Designing a helical binder for an SRPBCC family protein

How can a helix grip a sheet whose surface mixes greasy, aromatic and charged side chains? Nonpolar groups gain from being covered, but polar groups pay for losing water unless they find a new partner. That is the problem posed by this target, an SRPBCC family protein from Nitrososphaerota, possibly represented here by a single domain.

Target sequence: MEPKFFHSGIVKKAVIIKAPMGKIWEKISKIAELSWLVGVKKTIFKSKTKQGVDTIRKITFDDGNIIEEHIVGWKKERYFSYIATSGLPLRAYHATISLKPLSKMTCQVTWQSYLNSEEMTKKQFSEFLHFMNSFYNDSLRNLKYSLEH

Starting binder sequence: LAKEVIEELEKLKEELEEIGDGTEELIEVIEILKENVEEVKDDDKKVKLIALAAISGIKQEVKQLRKKKKKQ

The binder has 72 residues, and its second and third helices lie against the target's strands. All structures and outcomes here are computed from models of the interface, not measured. Each round mutates the binder and compares it with the reference, the best design so far.

Round 1. What does E35N do in helix 2? Prediction: the mutation is tolerated, and the starting design remains the reference. Binder E35 rests against target Y79, which the shorter asparagine hardly reaches, and binder E39 loses touch with target V53. Neither contact appears essential at this stage.

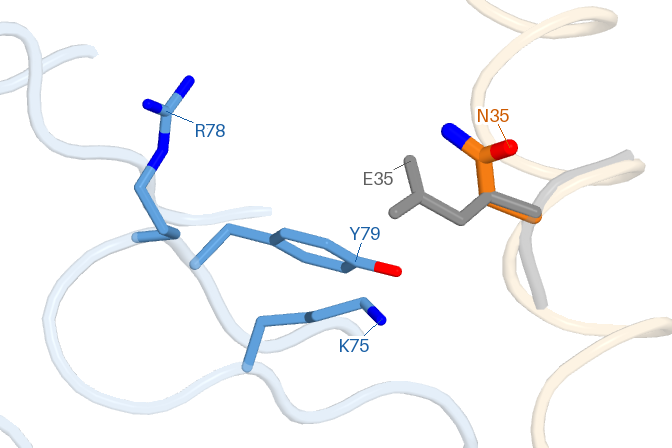
E35N beside target K75, R78 and Y79, with the old side chain gray, the new one orange and target residues blue. Only one of the repeated predictions is pictured each time, with dashes for its possible hydrogen bonds; the description keeps to bonds found in a majority of the models.

Round 2. How does I32F, also in helix 2, affect binding? Prediction: modelled affinity rises, and this becomes the reference. Isoleucine touches target T96, while phenylalanine covers both T96 and Y79. The broad ring probably suits a patch with an aromatic neighbour. Elsewhere, binder L49 meets target H70 and the backbone hydrogen bond between binder E25 and target Q112 appears, although binder V29 and E39 give up contacts.

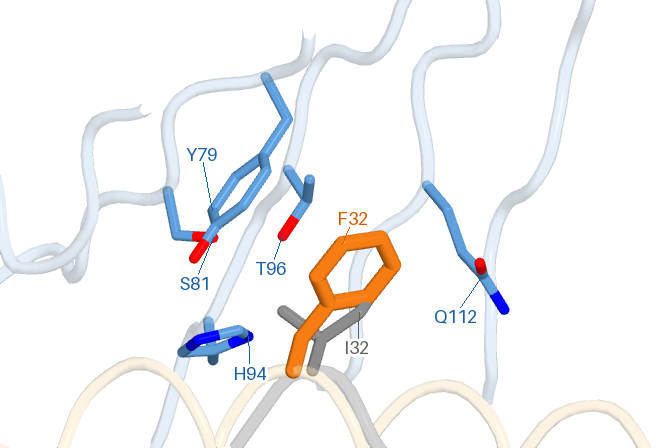
I32F with target Y79, S81, H94, T96 and Q112.

Round 3. What happens with N36I, one turn further along? Prediction: binding is expected to weaken, so the reference stays. Binder N36 lies against target V72 and hydrogen-bonds to H94. Isoleucine touches target H94 and Y114 instead, with the binder in a different pose. Its hydrocarbon side chain cannot replace the hydrogen bond, which may help explain the loss.

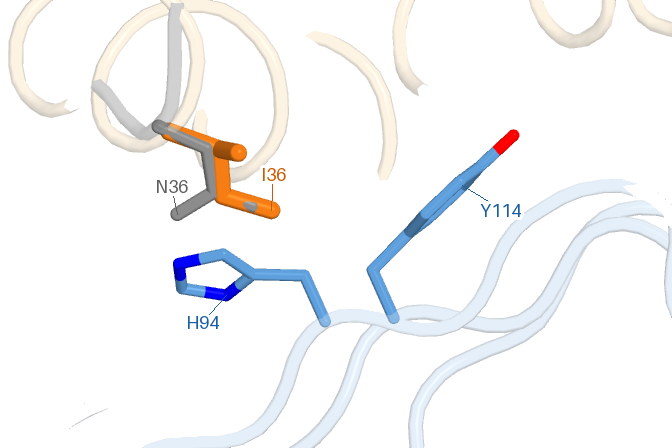
N36I with target H94 and Y114, the old binder laid onto the new pose.

Round 4. How does the shorter acid of E35D fare? Prediction: it is predicted to impair binding and is dropped. In the current reference, binder E35 forms a salt bridge with target R78 and leans on Y79. Aspartate keeps the charge but loses the bridge and only grazes Y79, so the right charge is evidently not enough.

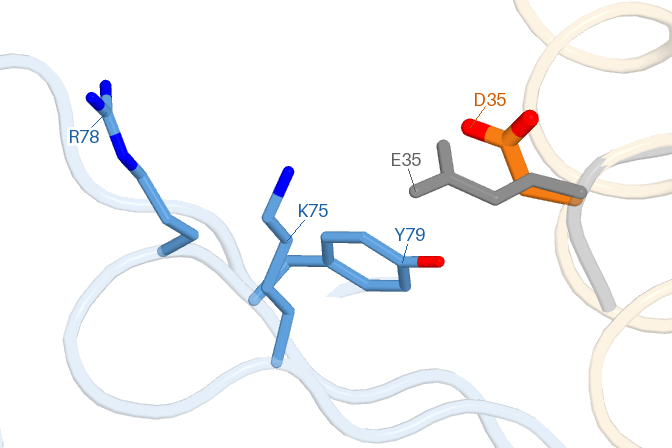
E35D with target K75, R78 and Y79.

Round 5. What follows from E25A in helix 2? Prediction: computed affinity is about the same, and the reference stands. Alanine gives up the glutamate's contact with target K12 but keeps the contact with I10 and the backbone hydrogen bond to Q112. The long acidic side chain seems to add little in this pose. Binder L49 also leaves target H70 without evident cost.

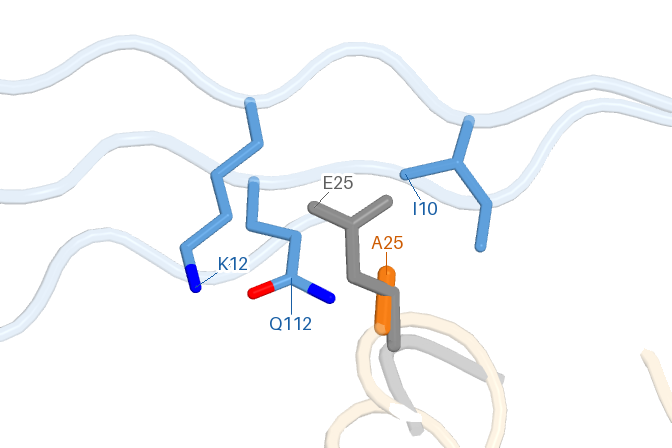
E25A with target I10, K12 and Q112.

Round 6. What if position 35 turns nonpolar, with E35L? Prediction: the change is tolerated but not adopted. Leucine cannot form the salt bridge to target R78, yet it still lies against Y79. Compared with aspartate, it suggests that covering this ring can make up for a missing bridge.

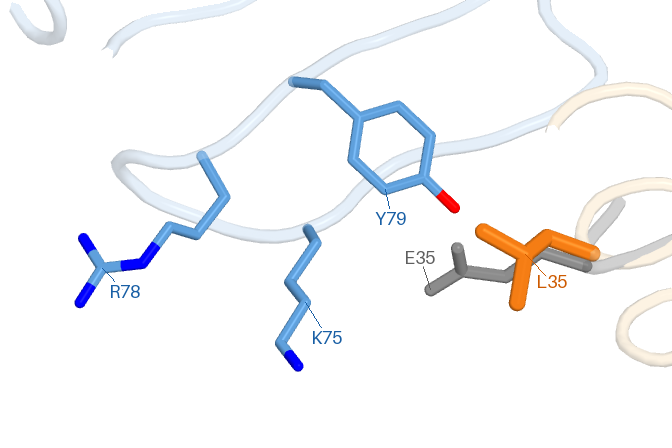
E35L with target K75, R78 and Y79.

Round 7. What does E35Q/K46W do across helices 2 and 3? Prediction: modelled binding is weaker, and neither mutation is kept. Glutamine stays on target Y79 but loses the bridge to R78. Tryptophan replaces binder K46's salt bridge to target D54 with a hydrogen bond and spreads over H70 and V72. The added surface apparently fails to offset what is lost, though neither mutation can be singled out.

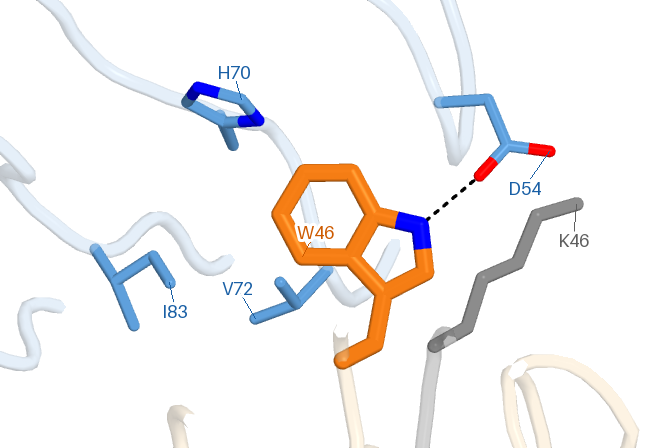
K46W with target D54, H70, V72 and I83.

Round 8. How does N36F/A54M turn out? Prediction: computed affinity falls sharply, and the reference holds. Phenylalanine touches target V72 and H94 but offers no hydrogen bond. In helix 3, binder A54 sits against target Y114, whereas methionine lies on A92 and H94. Binder L49 also loses target H70 and I83. Two enlarged side chains around H94 may crowd the interface, but their effects cannot be separated.

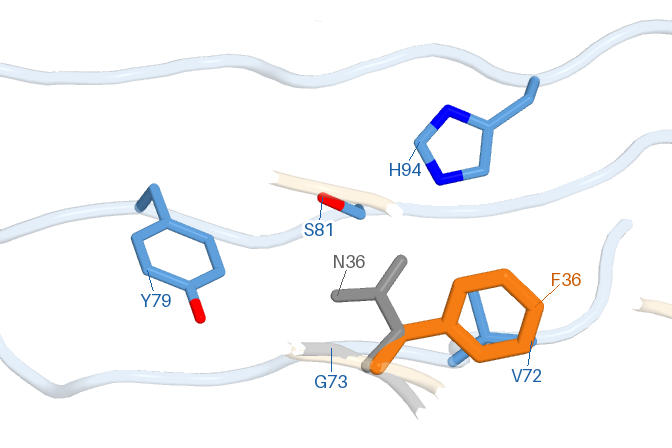
N36F with target V72, G73, Y79, S81 and H94.

Round 9. What does an aromatic ring do at position 35, in E35Y? Prediction: it is predicted to be damaging and is discarded. Tyrosine loses the salt bridge to target R78 and scarcely meets Y79. Like aspartate in this reference, it retains neither of glutamate's interactions, a plausible reason that both do worse than leucine.

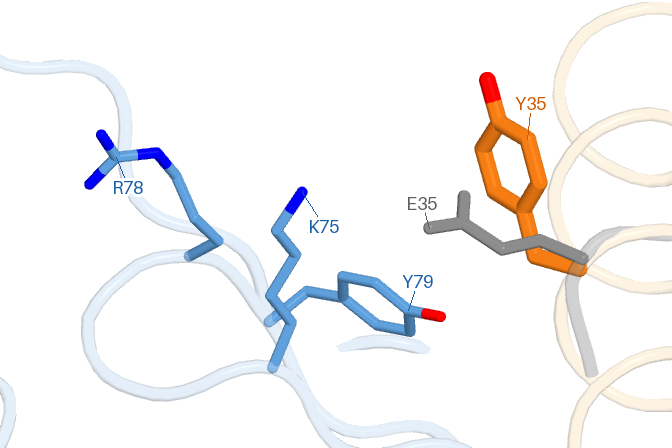
E35Y with target K75, R78 and Y79.

Round 10. What is the effect of K46N in helix 3? Prediction: expected affinity barely moves, so lysine stays. Asparagine exchanges the salt bridge and packing against target D54 for a hydrogen bond, while binder N36 gains a hydrogen bond to target S81. A compact, neutral partner for D54 seems sufficient.

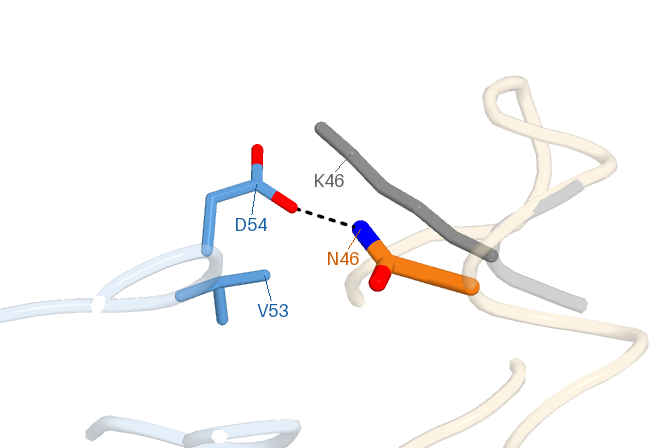
K46N with target V53 and D54.

Round 11. How does N36Y compare with the reference? Prediction: modelled binding is far weaker, and the mutation is rejected. The model cannot place this variant with confidence, so no new contacts can be trusted. Tyrosine may be too large for the spot where asparagine fits against target V72 and H94.

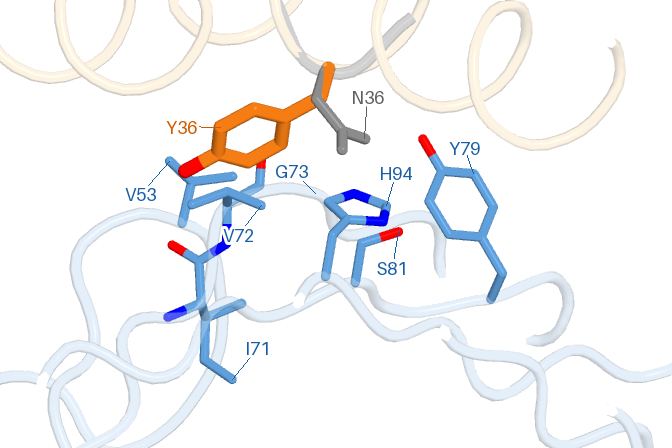
N36Y laid onto the earlier design's pose, with target V53, I71, V72, G73, Y79, S81 and H94.

Round 12. What comes of E14K/F32I? Prediction: the pair is predicted to weaken binding, and the reference is unchanged. Binder position 14, in helix 1, has no lasting target contact with either charge. Isoleucine at 32 keeps target T96 but loses Y79, and binder E25's backbone bond to target Q112 disappears. This mirrors round 2, making the missing ring the likelier cause.

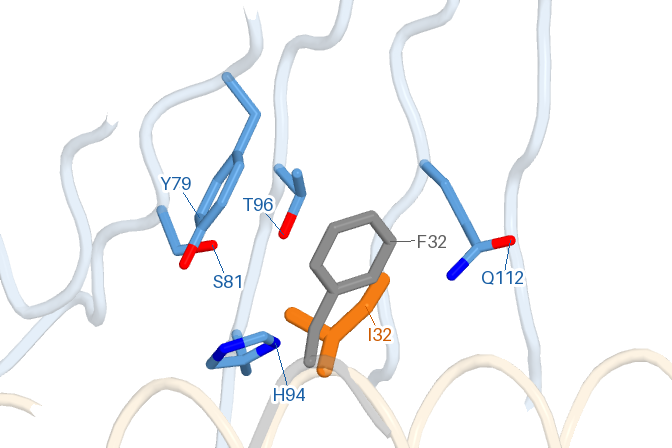
F32I with target Y79, S81, H94, T96 and Q112.

Round 13. What happens with N36Y/I50V? Prediction: computed affinity drops steeply, and both mutations are set aside. Tyrosine touches target V72 but has no hydrogen bond to H94. In helix 3, the smaller valine contacts target I83, where isoleucine contacts V72. Since N36Y does badly alone, this result says little about valine, except that it offers no rescue.

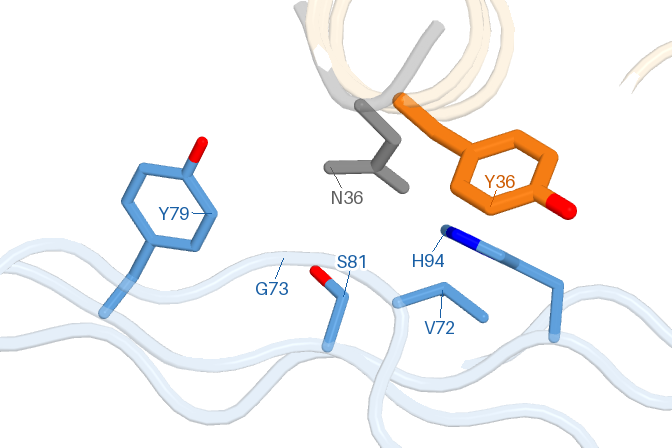
N36Y with target V72, G73, Y79, S81 and H94.

Round 14. How does L33R in helix 2 change things? Prediction: it is predicted to strengthen binding and joins F32 in the new reference. Leucine touches target H94. Arginine keeps that contact, extends to Y114 and hydrogen-bonds to T96, so a polar tip may suit this partly polar patch. The pose also shifts: binder E25, E28 and E35 form salt bridges with target K12, R78 and K75 respectively, while binder E25 and L26 leave target I10. The gain may owe as much to this rearrangement as to arginine's own contacts.

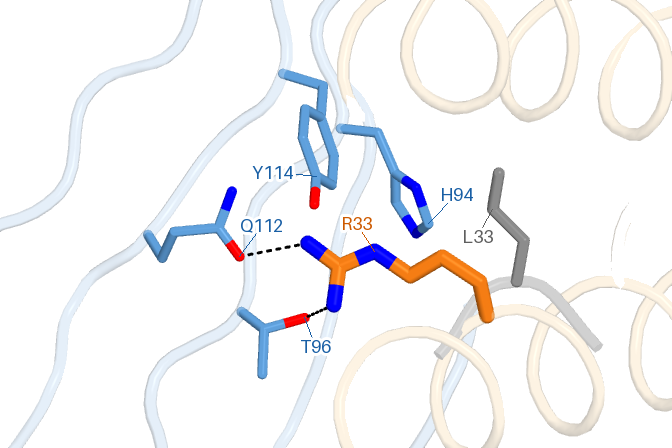
L33R with target H94, T96, Q112 and Y114.

Round 15. What does K46F/L52E do in helix 3? Prediction: it is expected to be severely damaging and is not retained. Phenylalanine keeps lysine's contacts with target H70 and I83 but cannot pair with D54. Binder L52 lies against target R91, A92 and N116, which glutamate only brushes. Binder E28's bridge to target R78 goes too. Both mutated sites lose interactions, and either could contribute.

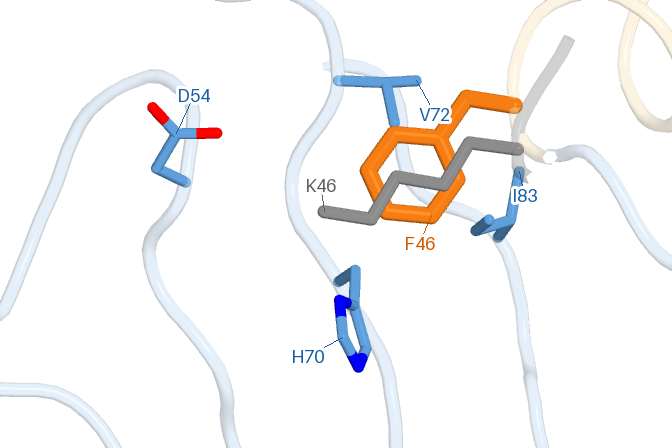
K46F with target D54, H70, V72 and I83.

Round 16. How does V29I/L52T fare? Prediction: modelled binding is much weaker, leaving the reference in place. Isoleucine in helix 2 adds target I10 to valine's contact with Y114. Threonine at 52 keeps target R91 but loses A92 and N116. Binder E25 and E28 lose their existing salt bridges, with E28 moving to target K12, and binder R33 switches its hydrogen bond from target T96 to H94. Lost coverage at 52 and this reshuffling are both possible causes.

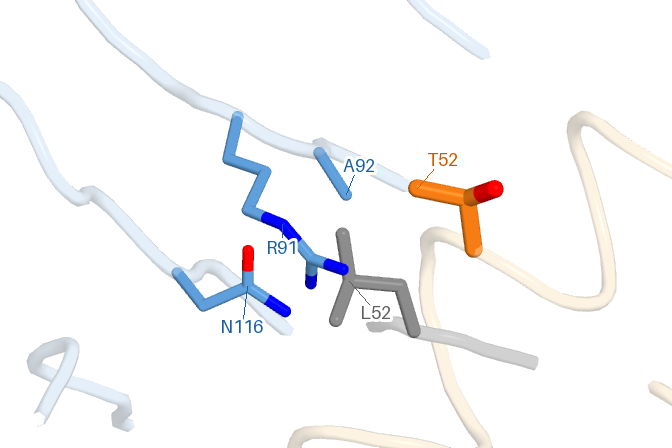
L52T with target R91, A92 and N116.

Round 17. What results from R33N/L52E? Prediction: computed affinity rises, and the pair enters the reference. Asparagine gives up arginine's packing and its bond to target T96, and hydrogen-bonds to H94 instead. Glutamate now forms a salt bridge with target R91 and still contacts A92, as leucine does. In round 15 the same glutamate makes no such bridge, so its value probably depends on the rest of the interface. Neither mutation is tested alone, and the credit belongs to the pair.

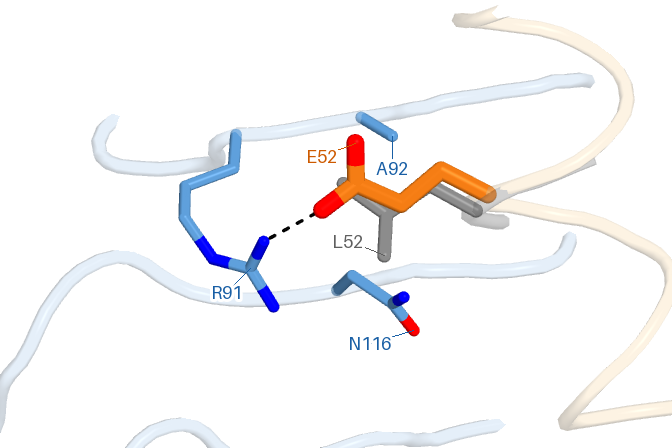
L52E with target R91, A92 and N116.

Round 18. What does the charge reversal E8K do in helix 1? Prediction: it is tolerated, with no clear change, and E8 stays. Neither side chain makes steady contact with the target, which probably explains the indifference.

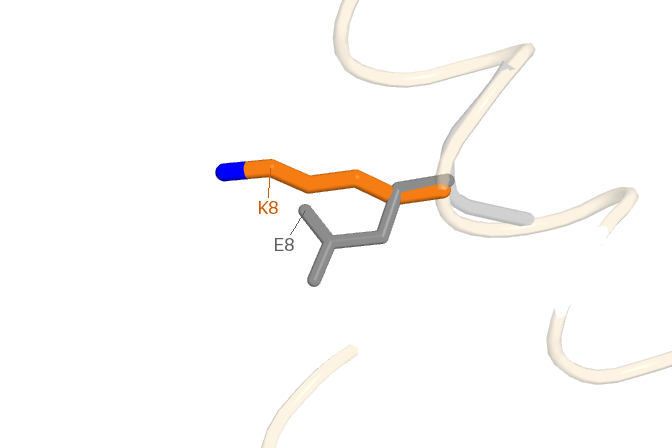
E8K, with no target residue near enough to be drawn.

Round 19. What is the effect of L49A in helix 3? Prediction: expected affinity falls heavily, and leucine is retained. Binder L49 covers target I83 and A92, whereas alanine barely reaches I83. Removing those carbons likely leaves a nonpolar patch poorly covered.

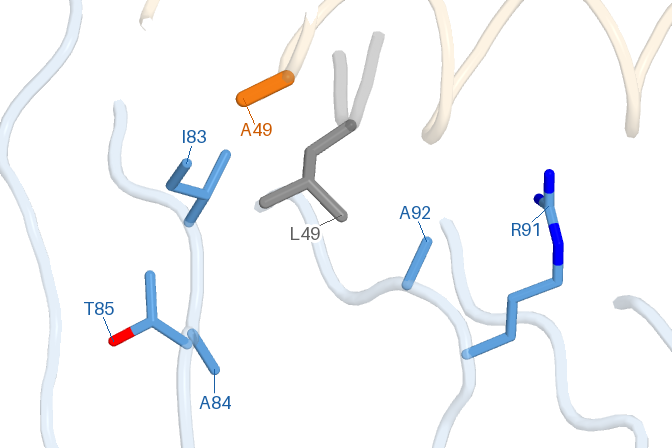
L49A with target I83, A84, T85, R91 and A92.

The best design is the reference from round 17, carrying I32F/L33N/L52E relative to the start. Its predicted binding is far stronger than the starting design's, and its interface is modelled with confidence.

Final binder sequence: LAKEVIEELEKLKEELEEIGDGTEELIEVIEFNKENVEEVKDDDKKVKLIAEAAISGIKQEVKQLRKKKKKQ

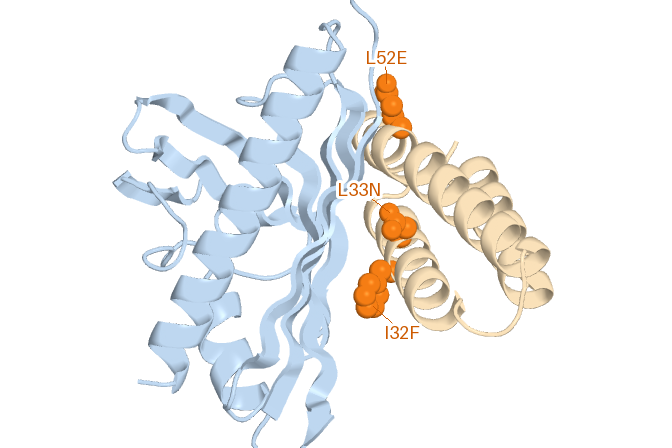
The final complex, with the target pale blue, the binder pale orange and the side chains that differ from the start as orange spheres.

So what does this target want? The predictions favor nonpolar cover in particular places: an aromatic ring at binder position 32 over target Y79 and T96, and a leucine-sized side chain at 49 over target I83 and A92. Binder V29, I50, A53, A54 and I58 complete the packing around target V72, H94 and Y114, though none is tested individually.

Near target H94, the predictions favor polar partners. Asparagine at binder position 36 beats every replacement tried, and in the final model it hydrogen-bonds to target Y79, S81 and H94. Position 33 does well with arginine, or with asparagine when glutamate at 52 pairs with target R91. Position 46 accepts lysine or asparagine facing target D54, and position 35 accepts glutamate or leucine against target Y79.

The changes to avoid, on these predictions, are branched or aromatic side chains at 36, alanine at 49, and aspartate or tyrosine at 35. Aromatics at 46 and threonine at 52 are also suspect, though they appear only alongside other mutations.